Fitting a helical minibinder to a MORN repeat

A sheet of beta strands is an awkward thing to grip. On this one, aromatic and aliphatic side chains lie among charged ones, so a binder has to cover greasy patches without stranding polar groups that would otherwise be in water. The target is a MORN repeat variant from Planctomycetes bacterium Poly30, possibly one domain of the full protein.

Target sequence: MTGCGPSHEEGEIRTLRKEGRAGLVSVEGRERFVDGEWQKHGEFVFFDDGGEEIARGFYENGLEQGDWTQSYEDGCRGVGAFEKGQRSGPWQTFHRNGKLQDQGVYEDGLRTGTWVSYRDDGTKLREAEYSAGKLNGRVTYFKKDGRTIEPARSGVYEDGEQIQGR

Starting binder: MKPLKEQYFDLQYDFGRAKLMFIYELAKLPIGSKEHKEKMKEKQEVSKEFRKRIKELEELMKQ

Computed backbone of the complex, before any changes:
């Protein structure tokens, strides 16, 4: 007879609710025991030192999976989904004032297709074409009216580089 | 070369992920332990570097 079995059963779930240095909850979620390790599992909520929620989303097998919301250092906020730890599908970010900042699609963690960006007053700033995470196609910047093209900043790109010549 | 605004977004995103990683890892360490203190110091150094880089990009974008 071998001595001991594992310290926890494969697939065992435990609740994680921990405080930070200030005594306020810093993280809530669950973990699943897999291959000798506790991995993040299910919905997590993260808080800053002041107790404000800064992120919420799902993990599967320790990786971000499904819908996520996250606040950034500058007060902007991102919303979208992950698949196996990589951003996937439609994503939006919002200015500190809550207005849409940019939006587009990720595929395998990389920007693809048309991405549109807005200033914090709601006017359009930029439209850009991406392929596999790199600028590829037209990039158009708009003047402060959100309608007039700003040619000096606009151009055509291939594989992340602005095309020169004719 | 990436547009400055894209560089800024990527940096904000990376810092955001780093913050979540530190919150999670610190939460699993006993407060007052050597390991917790070392992780806190690492968190502080990483945050300082991110904030410095963010500030540099913000200044460049004003031009």
């Amino acid at each position: 007879m071998t001595g001991c079995g594992p310290s926890h059963e494969e697939g065992e779930i435990r609740t994680l609710r921990k405080e930070g240095r200030a005594g306020l909850v810093s993280v809530e979620g669950r973990e699943r025991f897999v291959d000798g390790e506790w991995q993040k599992h299910g919905e997590f909520v993260f808080f800053d030192d002041g107790g404000e929620e800064i992120a919420r989303g799902f993990y599967e097998n320790g990786l971000e999976q499904g819908d996520w919301t996250q606040s950034y250092e500058d007060g902007c906020r991102g919303v979208g989904a992950f698949e196996k730890g990589q951003r996937s599908g439609p994503w939006q970010t919002f200015h500190r004032n809550g207005k849409l900042q940019d939006q587009g699609v990720y595929e395998d963690g990389l920007r693809t297709g048309t991405w549109v960006s807005y200033r914090d007053d709601g006017t359009k700033l930029r439209e850009a074409e991406y392929s596999a995470g790199k600028l590829n196609g037209r990039v158009t910047y708009f003047k402060k009216d959100g309608r007039t093209i700003e040619p000096a900043r606009s151009g055509v790109y291939e594989d992340g580089e602005q095309i020169q010549g004719r | 070369m990436k547009p400055l605004k894209e560089q800024y977004f990527d940096l904000q995103y990376d810092f955001g992920r780093a913050k979540l990683m530190f919150i999670y890892e610190l939460a699993k360490l006993p407060i007052g332990s050597k390991e917790h203190k070392e992780k806190m110091k690492e968190k502080q150094e990483v945050s300082k570097e991110f904030r410095k880089r963010i500030k540099e990009l913000e200044e460049l974008m004003k031009q």

The binder has 63 residues and lays its first helix against the target, with some contact from its second. Every structure here is computed rather than measured, so each effect on binding is a prediction. Changes are always to the binder, and each mutant is built on and compared with the baseline, the best design up to that point.

1. Binder F15, in the first helix, rests against target E73. Does F15Y improve the predicted affinity? Prediction: No, affinity is steady. Tyrosine leans on E73 just as phenylalanine does, and its hydroxyl seems to add nothing useful. The starting design remains the baseline.

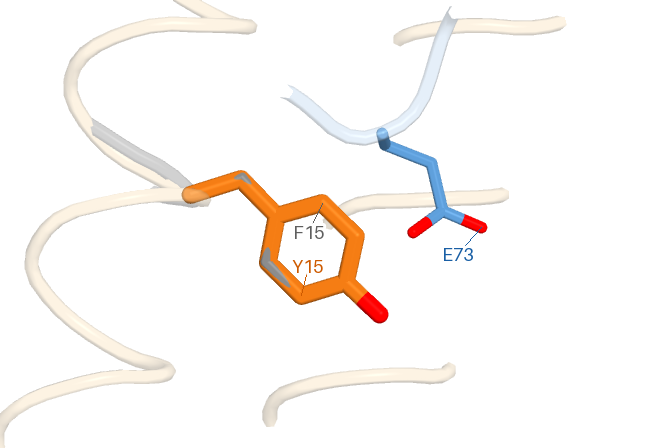
F15Y beside target E73, with the old side chain in gray, the new one in orange and the target in blue. Dashes in these pictures mark polar contacts in a single prediction; the description keeps to bonds found in a majority of the models.

2. Binder Q12, in the first helix, lies against target Y72 and D74 and hydrogen bonds to the backbone of E73 and D74. Binder I31, in a loop, grazes target G20. Is the Q12L, I31D mutant expected to bind less or more avidly? Prediction: Far more avidly, making it the new baseline. L12 sits against target E73 and D74, while D31 forms a salt bridge with target K18. Binder I23 also reaches target V27, though Y8 loses its hydrogen bond to target D74 and H36 leaves target R21. Nonpolar packing and the new charge pair may both help, but their contributions can't be separated.

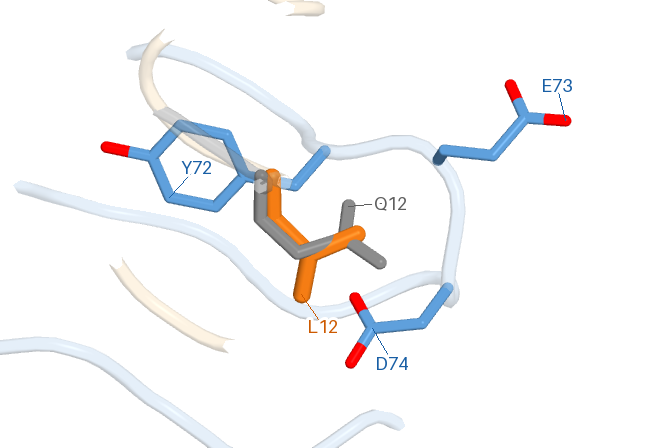
Q12L with target Y72, E73 and D74.

3. Binder R17, in the first helix, forms a salt bridge with target E64. Is R17H predicted to bind more strongly? Prediction: No, it appears comparable, and the baseline stands. Histidine only brushes target E64 and Q70, which suggests that the salt bridge itself is dispensable.

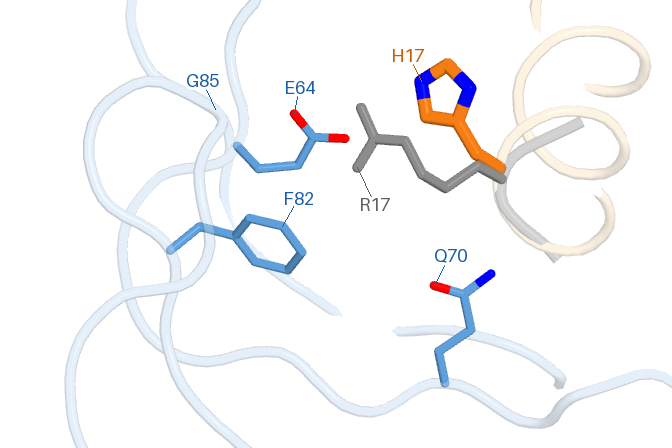
R17H among target E64, Q70, F82 and G85.

4. In the first helix, binder E6 touches and hydrogen bonds to target Y130, and binder Y13 lies against target Y72 and R87. Would you keep the E6Y, Y13K mutant or drop it? Prediction: Drop it; binding suffers badly. The model finds no convincing placement for the binder. Lysine may be unwelcome beside the positive R87, but the bulky ring at position 6 could also be responsible.

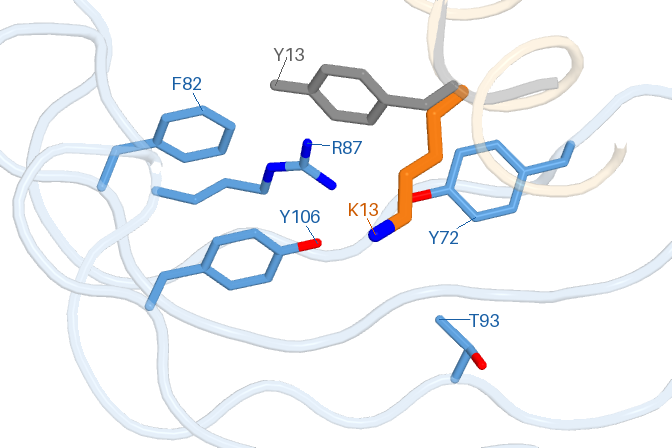
Y13K, overlaid on the baseline's pose, near target Y72, F82 and R87.

5. Back at binder R17, the partner of target E64, does R17L compromise modelled recognition? Prediction: Yes, severely, so arginine stays. The binder shifts, leaving L17 in faint contact with target F94. Binder G16 loses its backbone hydrogen bond to target Q70, and binder R51 no longer lies against target E73. Since histidine is tolerated, the trouble is perhaps a purely greasy side chain in polar surroundings.

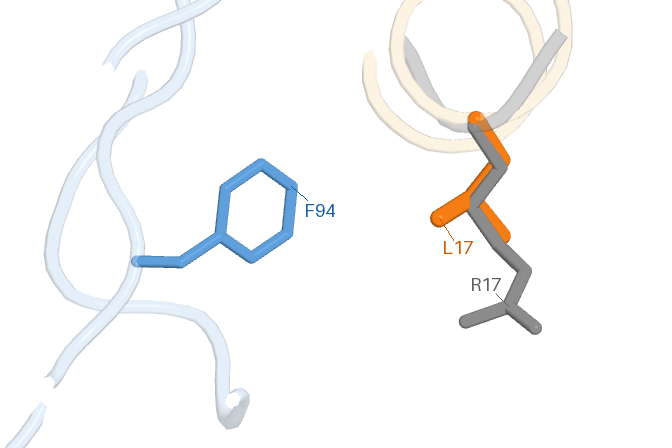
R17L near target F94, with the baseline overlaid on the mutant's pose.

6. Binder E6 hydrogen bonds to target Y130, and binder G16, midway along the first helix, bonds through its backbone to target Q70. Do E6D and G16V together improve the predicted affinity? Prediction: No, affinity is steady, and neither is carried forward. D6 keeps the Y130 bond and pairs with target R126, while V16 settles against target Q70 and Y72. Both changes may be neutral, or one may cancel the other.

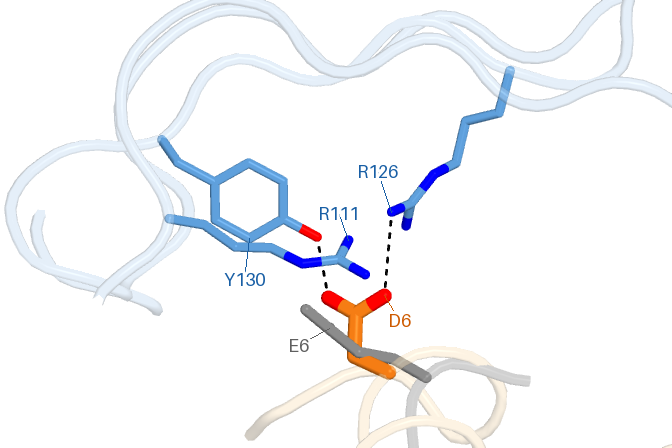
E6D with target R111, R126 and Y130.

7. Binder M1, at the tip of the chain, skims target G160 and E161. Should M1H bind less or more avidly in the model? Prediction: Far less avidly, so methionine stays. The binder docks differently, and H1 has no lasting partner. Methionine's faint contacts don't explain so large an effect.

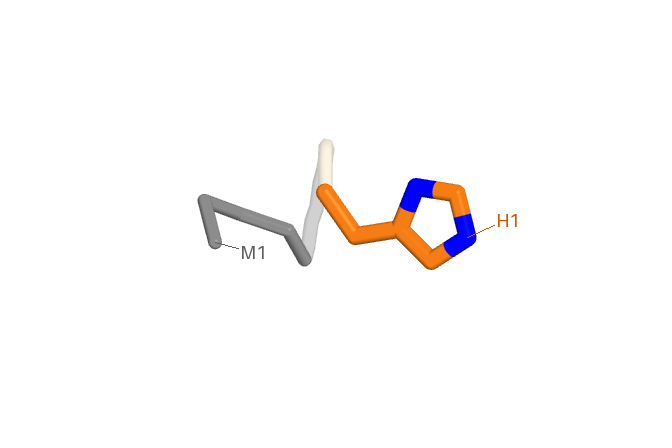
M1H, with the baseline overlaid on the mutant's pose and no target residue close enough to draw.

8. While binder M1 only skims the target, L20 in the first helix nestles among target F46, I54, A55 and W68. Is the M1T, L20V mutant predicted to bind more strongly? Prediction: No, it appears to bind much more weakly and is set aside. No reliable complex emerges. Valine is shorter and may underfill this hydrophobic patch, but position 1 has already proved sensitive, so the blame is uncertain.

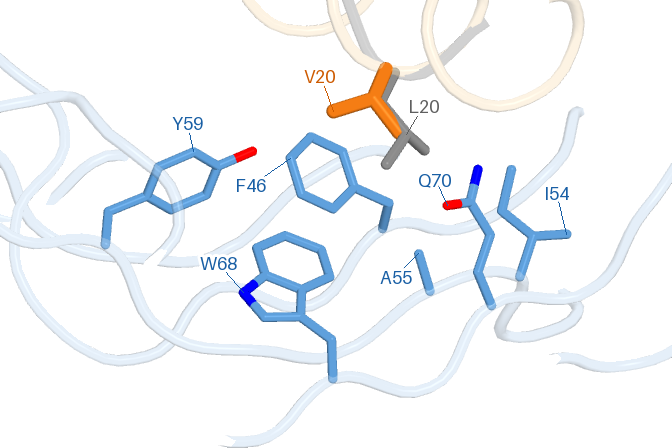
L20V, overlaid on the baseline's pose, among target F46, I54, A55 and W68.

9. Binder F15 offers its ring to target E73. Would you keep F15D or drop it? Prediction: Drop it; binding suffers. Aspartate puts a negative charge close to E73, and binder L12 loses contact with that residue, although binder Y8 regains its hydrogen bond to target D74. Repulsion is the likely cause, as both uncharged rings do equally well here.

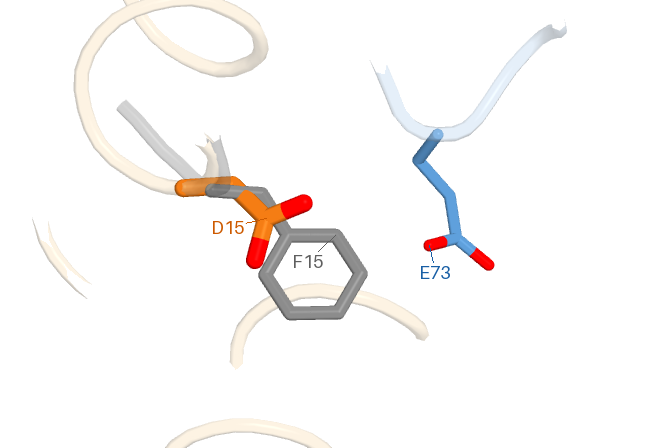
F15D beside target E73.

10. Binder R17 pairs with target E64, and binder L20 fills the patch around target F46 and W68. Do R17Q and L20F compromise modelled recognition? Prediction: Yes, heavily, and the baseline is unchanged. The binder adopts another pose, with F20 on target T69, V79 and F94, and Q17 just reaching F94. The ring may be too large for leucine's place, though the glutamine could contribute too.

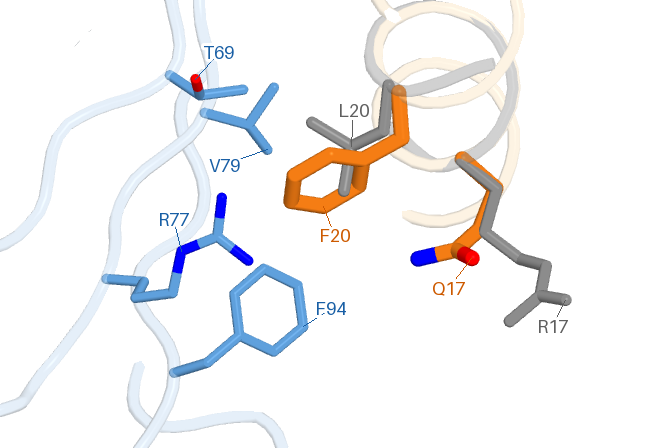
L20F and R17Q near target T69, R77, V79 and F94, with the baseline overlaid on the mutant's pose.

11. Binder Y13 lies on target Y72 and R87, one helical turn from binder R17 and its bridge to target E64. Do Y13S and R17N improve the predicted affinity? Prediction: No, affinity drops sharply, so both are discarded. The binder has no well-defined position. Shortening both side chains probably removes too much contact from one stretch of helix, but neither change can be singled out.

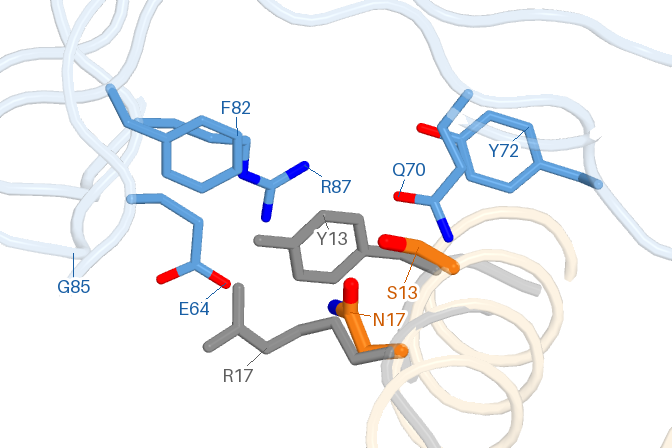
Y13S and R17N, overlaid on the baseline's pose, near target E64, Y72, F82 and R87.

12. Now binder Y13, the neighbor of target Y72 and R87, changes alone. Is Y13R expected to bind less or more avidly? Prediction: Much less avidly, and tyrosine stays. The binder lands in a different pose, where R13 touches target L100 and makes a backbone hydrogen bond with target Q103. The original site seems to want a ring, and a positive charge would also face repulsion from R87.

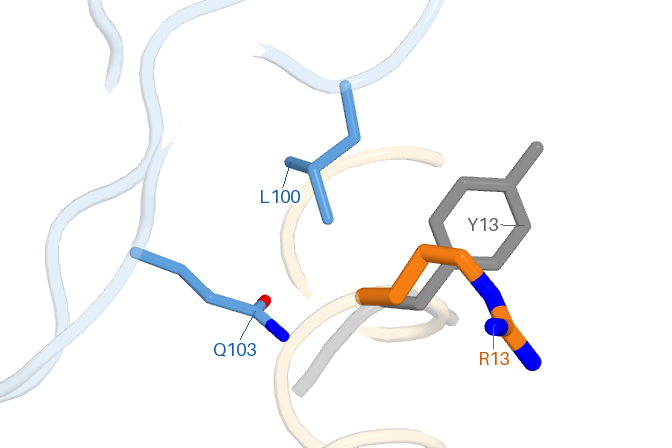
Y13R near target L100 and Q103, with the baseline overlaid on the mutant's pose.

13. Binder Y24, late in the first helix, touches target L16, E31, K40 and F44, and hydrogen bonds to E31. Is Y24L predicted to bind more strongly? Prediction: No, it appears far weaker and is not kept. The model can't place the binder with any certainty. Leucine lacks both the broad ring and the hydroxyl, and this partly greasy, partly charged site may need both.

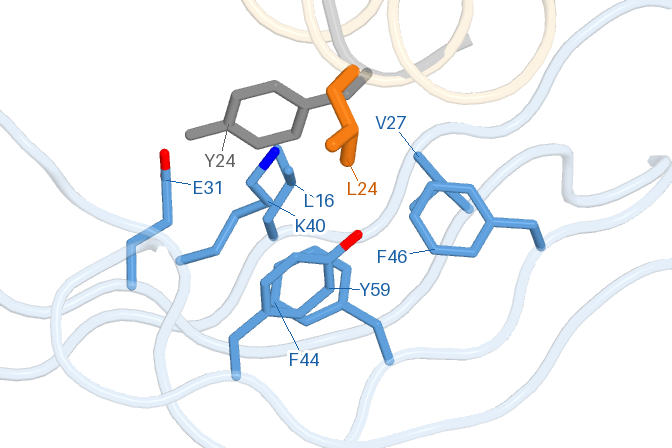
Y24L, overlaid on the baseline's pose, among target L16, E31, K40 and F44.

14. Consider again binder Y13, on target Y72 and R87. Would you keep Y13W or drop it? Prediction: Either way; binding doesn't shift, so the baseline holds. Tryptophan retains those neighbors and adds target F82 and W91. Binder E6 gains a salt bridge to target R126, while binder G16 loses its bond to target Q70. An aromatic face seems to be what matters, with no net reward for a larger one.

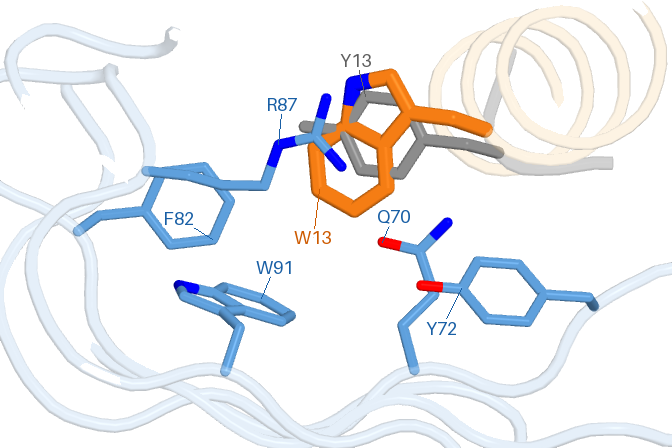
Y13W among target Y72, F82, R87 and W91.

15. In the second helix, binder K43 brushes target D49, and binder R51 lies against target E73 in a salt bridge. Do K43P and R51F compromise modelled recognition? Prediction: Yes, greatly, and neither is retained. No trustworthy arrangement is found. Proline tends to disrupt helices and phenylalanine can't pair with an acid, so either change could be the cause.

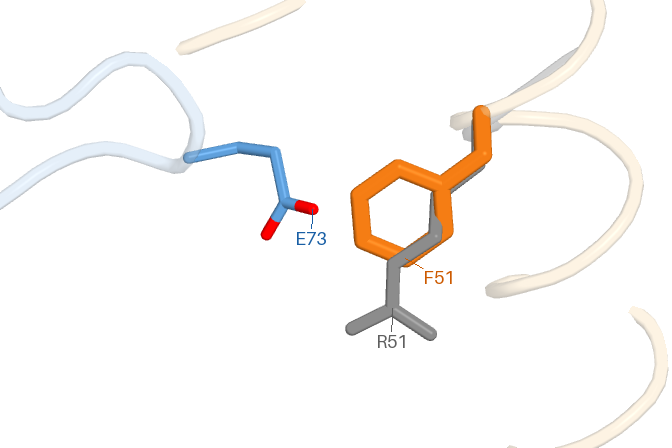
R51F, overlaid on the baseline's pose, beside target E73.

16. Binder G16 has no side chain and meets target Q70 through a backbone hydrogen bond. Does G16L improve the predicted affinity? Prediction: Yes, affinity improves, and this mutant becomes the baseline. Leucine fits against target I54, Q70 and Y72, apparently filling space that glycine leaves empty. It also favors a helix more than glycine or valine does. The earlier valine, tested only alongside E6D, doesn't reach target I54, which may explain why it brings no gain.

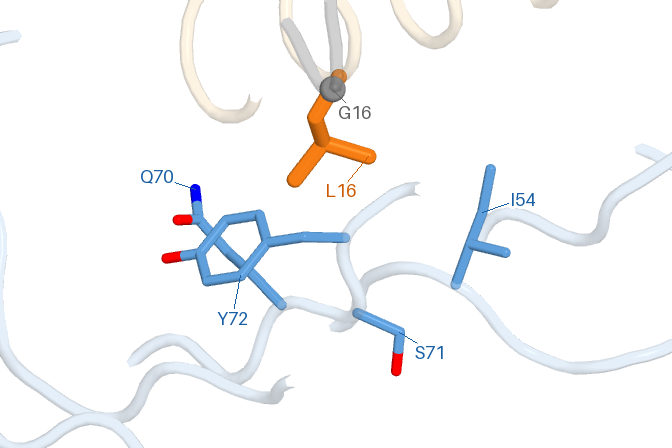
G16L among target I54, Q70, S71 and Y72.

17. Binder M1 grazes target G160, and binder D31 pairs with target K18. Should the M1G, D31I mutant bind less or more avidly in the model? Prediction: Far less avidly, so the baseline stands. The model settles on no dependable complex. Restoring isoleucine removes the charge partner for K18, a plausible cost, but every other mutant altered at position 1 also fares poorly.

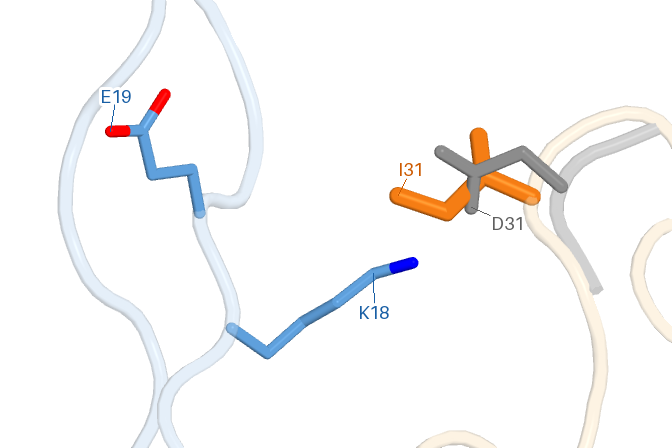
D31I, overlaid on the baseline's pose, near target K18 and E19.

The best design overall is mutant 16, which carries Q12L, G16L and I31D. It is predicted to bind far better than the starting design, and its modelled interface is well defined.

Final binder: MKPLKEQYFDLLYDFLRAKLMFIYELAKLPDGSKEHKEKMKEKQEVSKEFRKRIKELEELMKQ

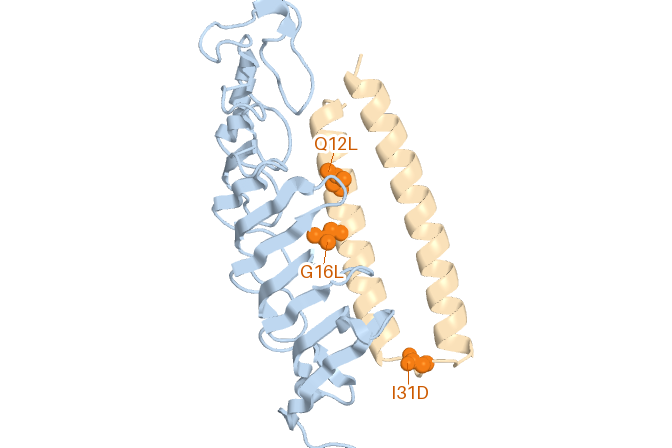
The final complex, with the target in pale blue, the binder in pale orange and the side chains that differ from the start as orange spheres.

So what does this target want? The predictions favor a first helix with a hydrophobic face: leucine at binder position 16, an aromatic ring at 13 near target F82 and R87, and tyrosine at 24 to reach target E31. Leucines at 12 and 20 belong to this face too, although both are tested only in paired changes. Position 15 accepts phenylalanine or tyrosine, and position 17 arginine or histidine.

Around that face, the modelled interface matches charges. Binder D31 meets target K18, binder K19 and R51 meet target E73, and binder K43 meets target D49, though none of these pairs is tested alone.

The predictions argue against an acid at binder position 15, arginine at 13, and leucine at 17 or 24. More tentatively, they discourage resizing L20 or putting proline in the second helix. They also favor leaving M1 alone, for reasons its contacts don't reveal.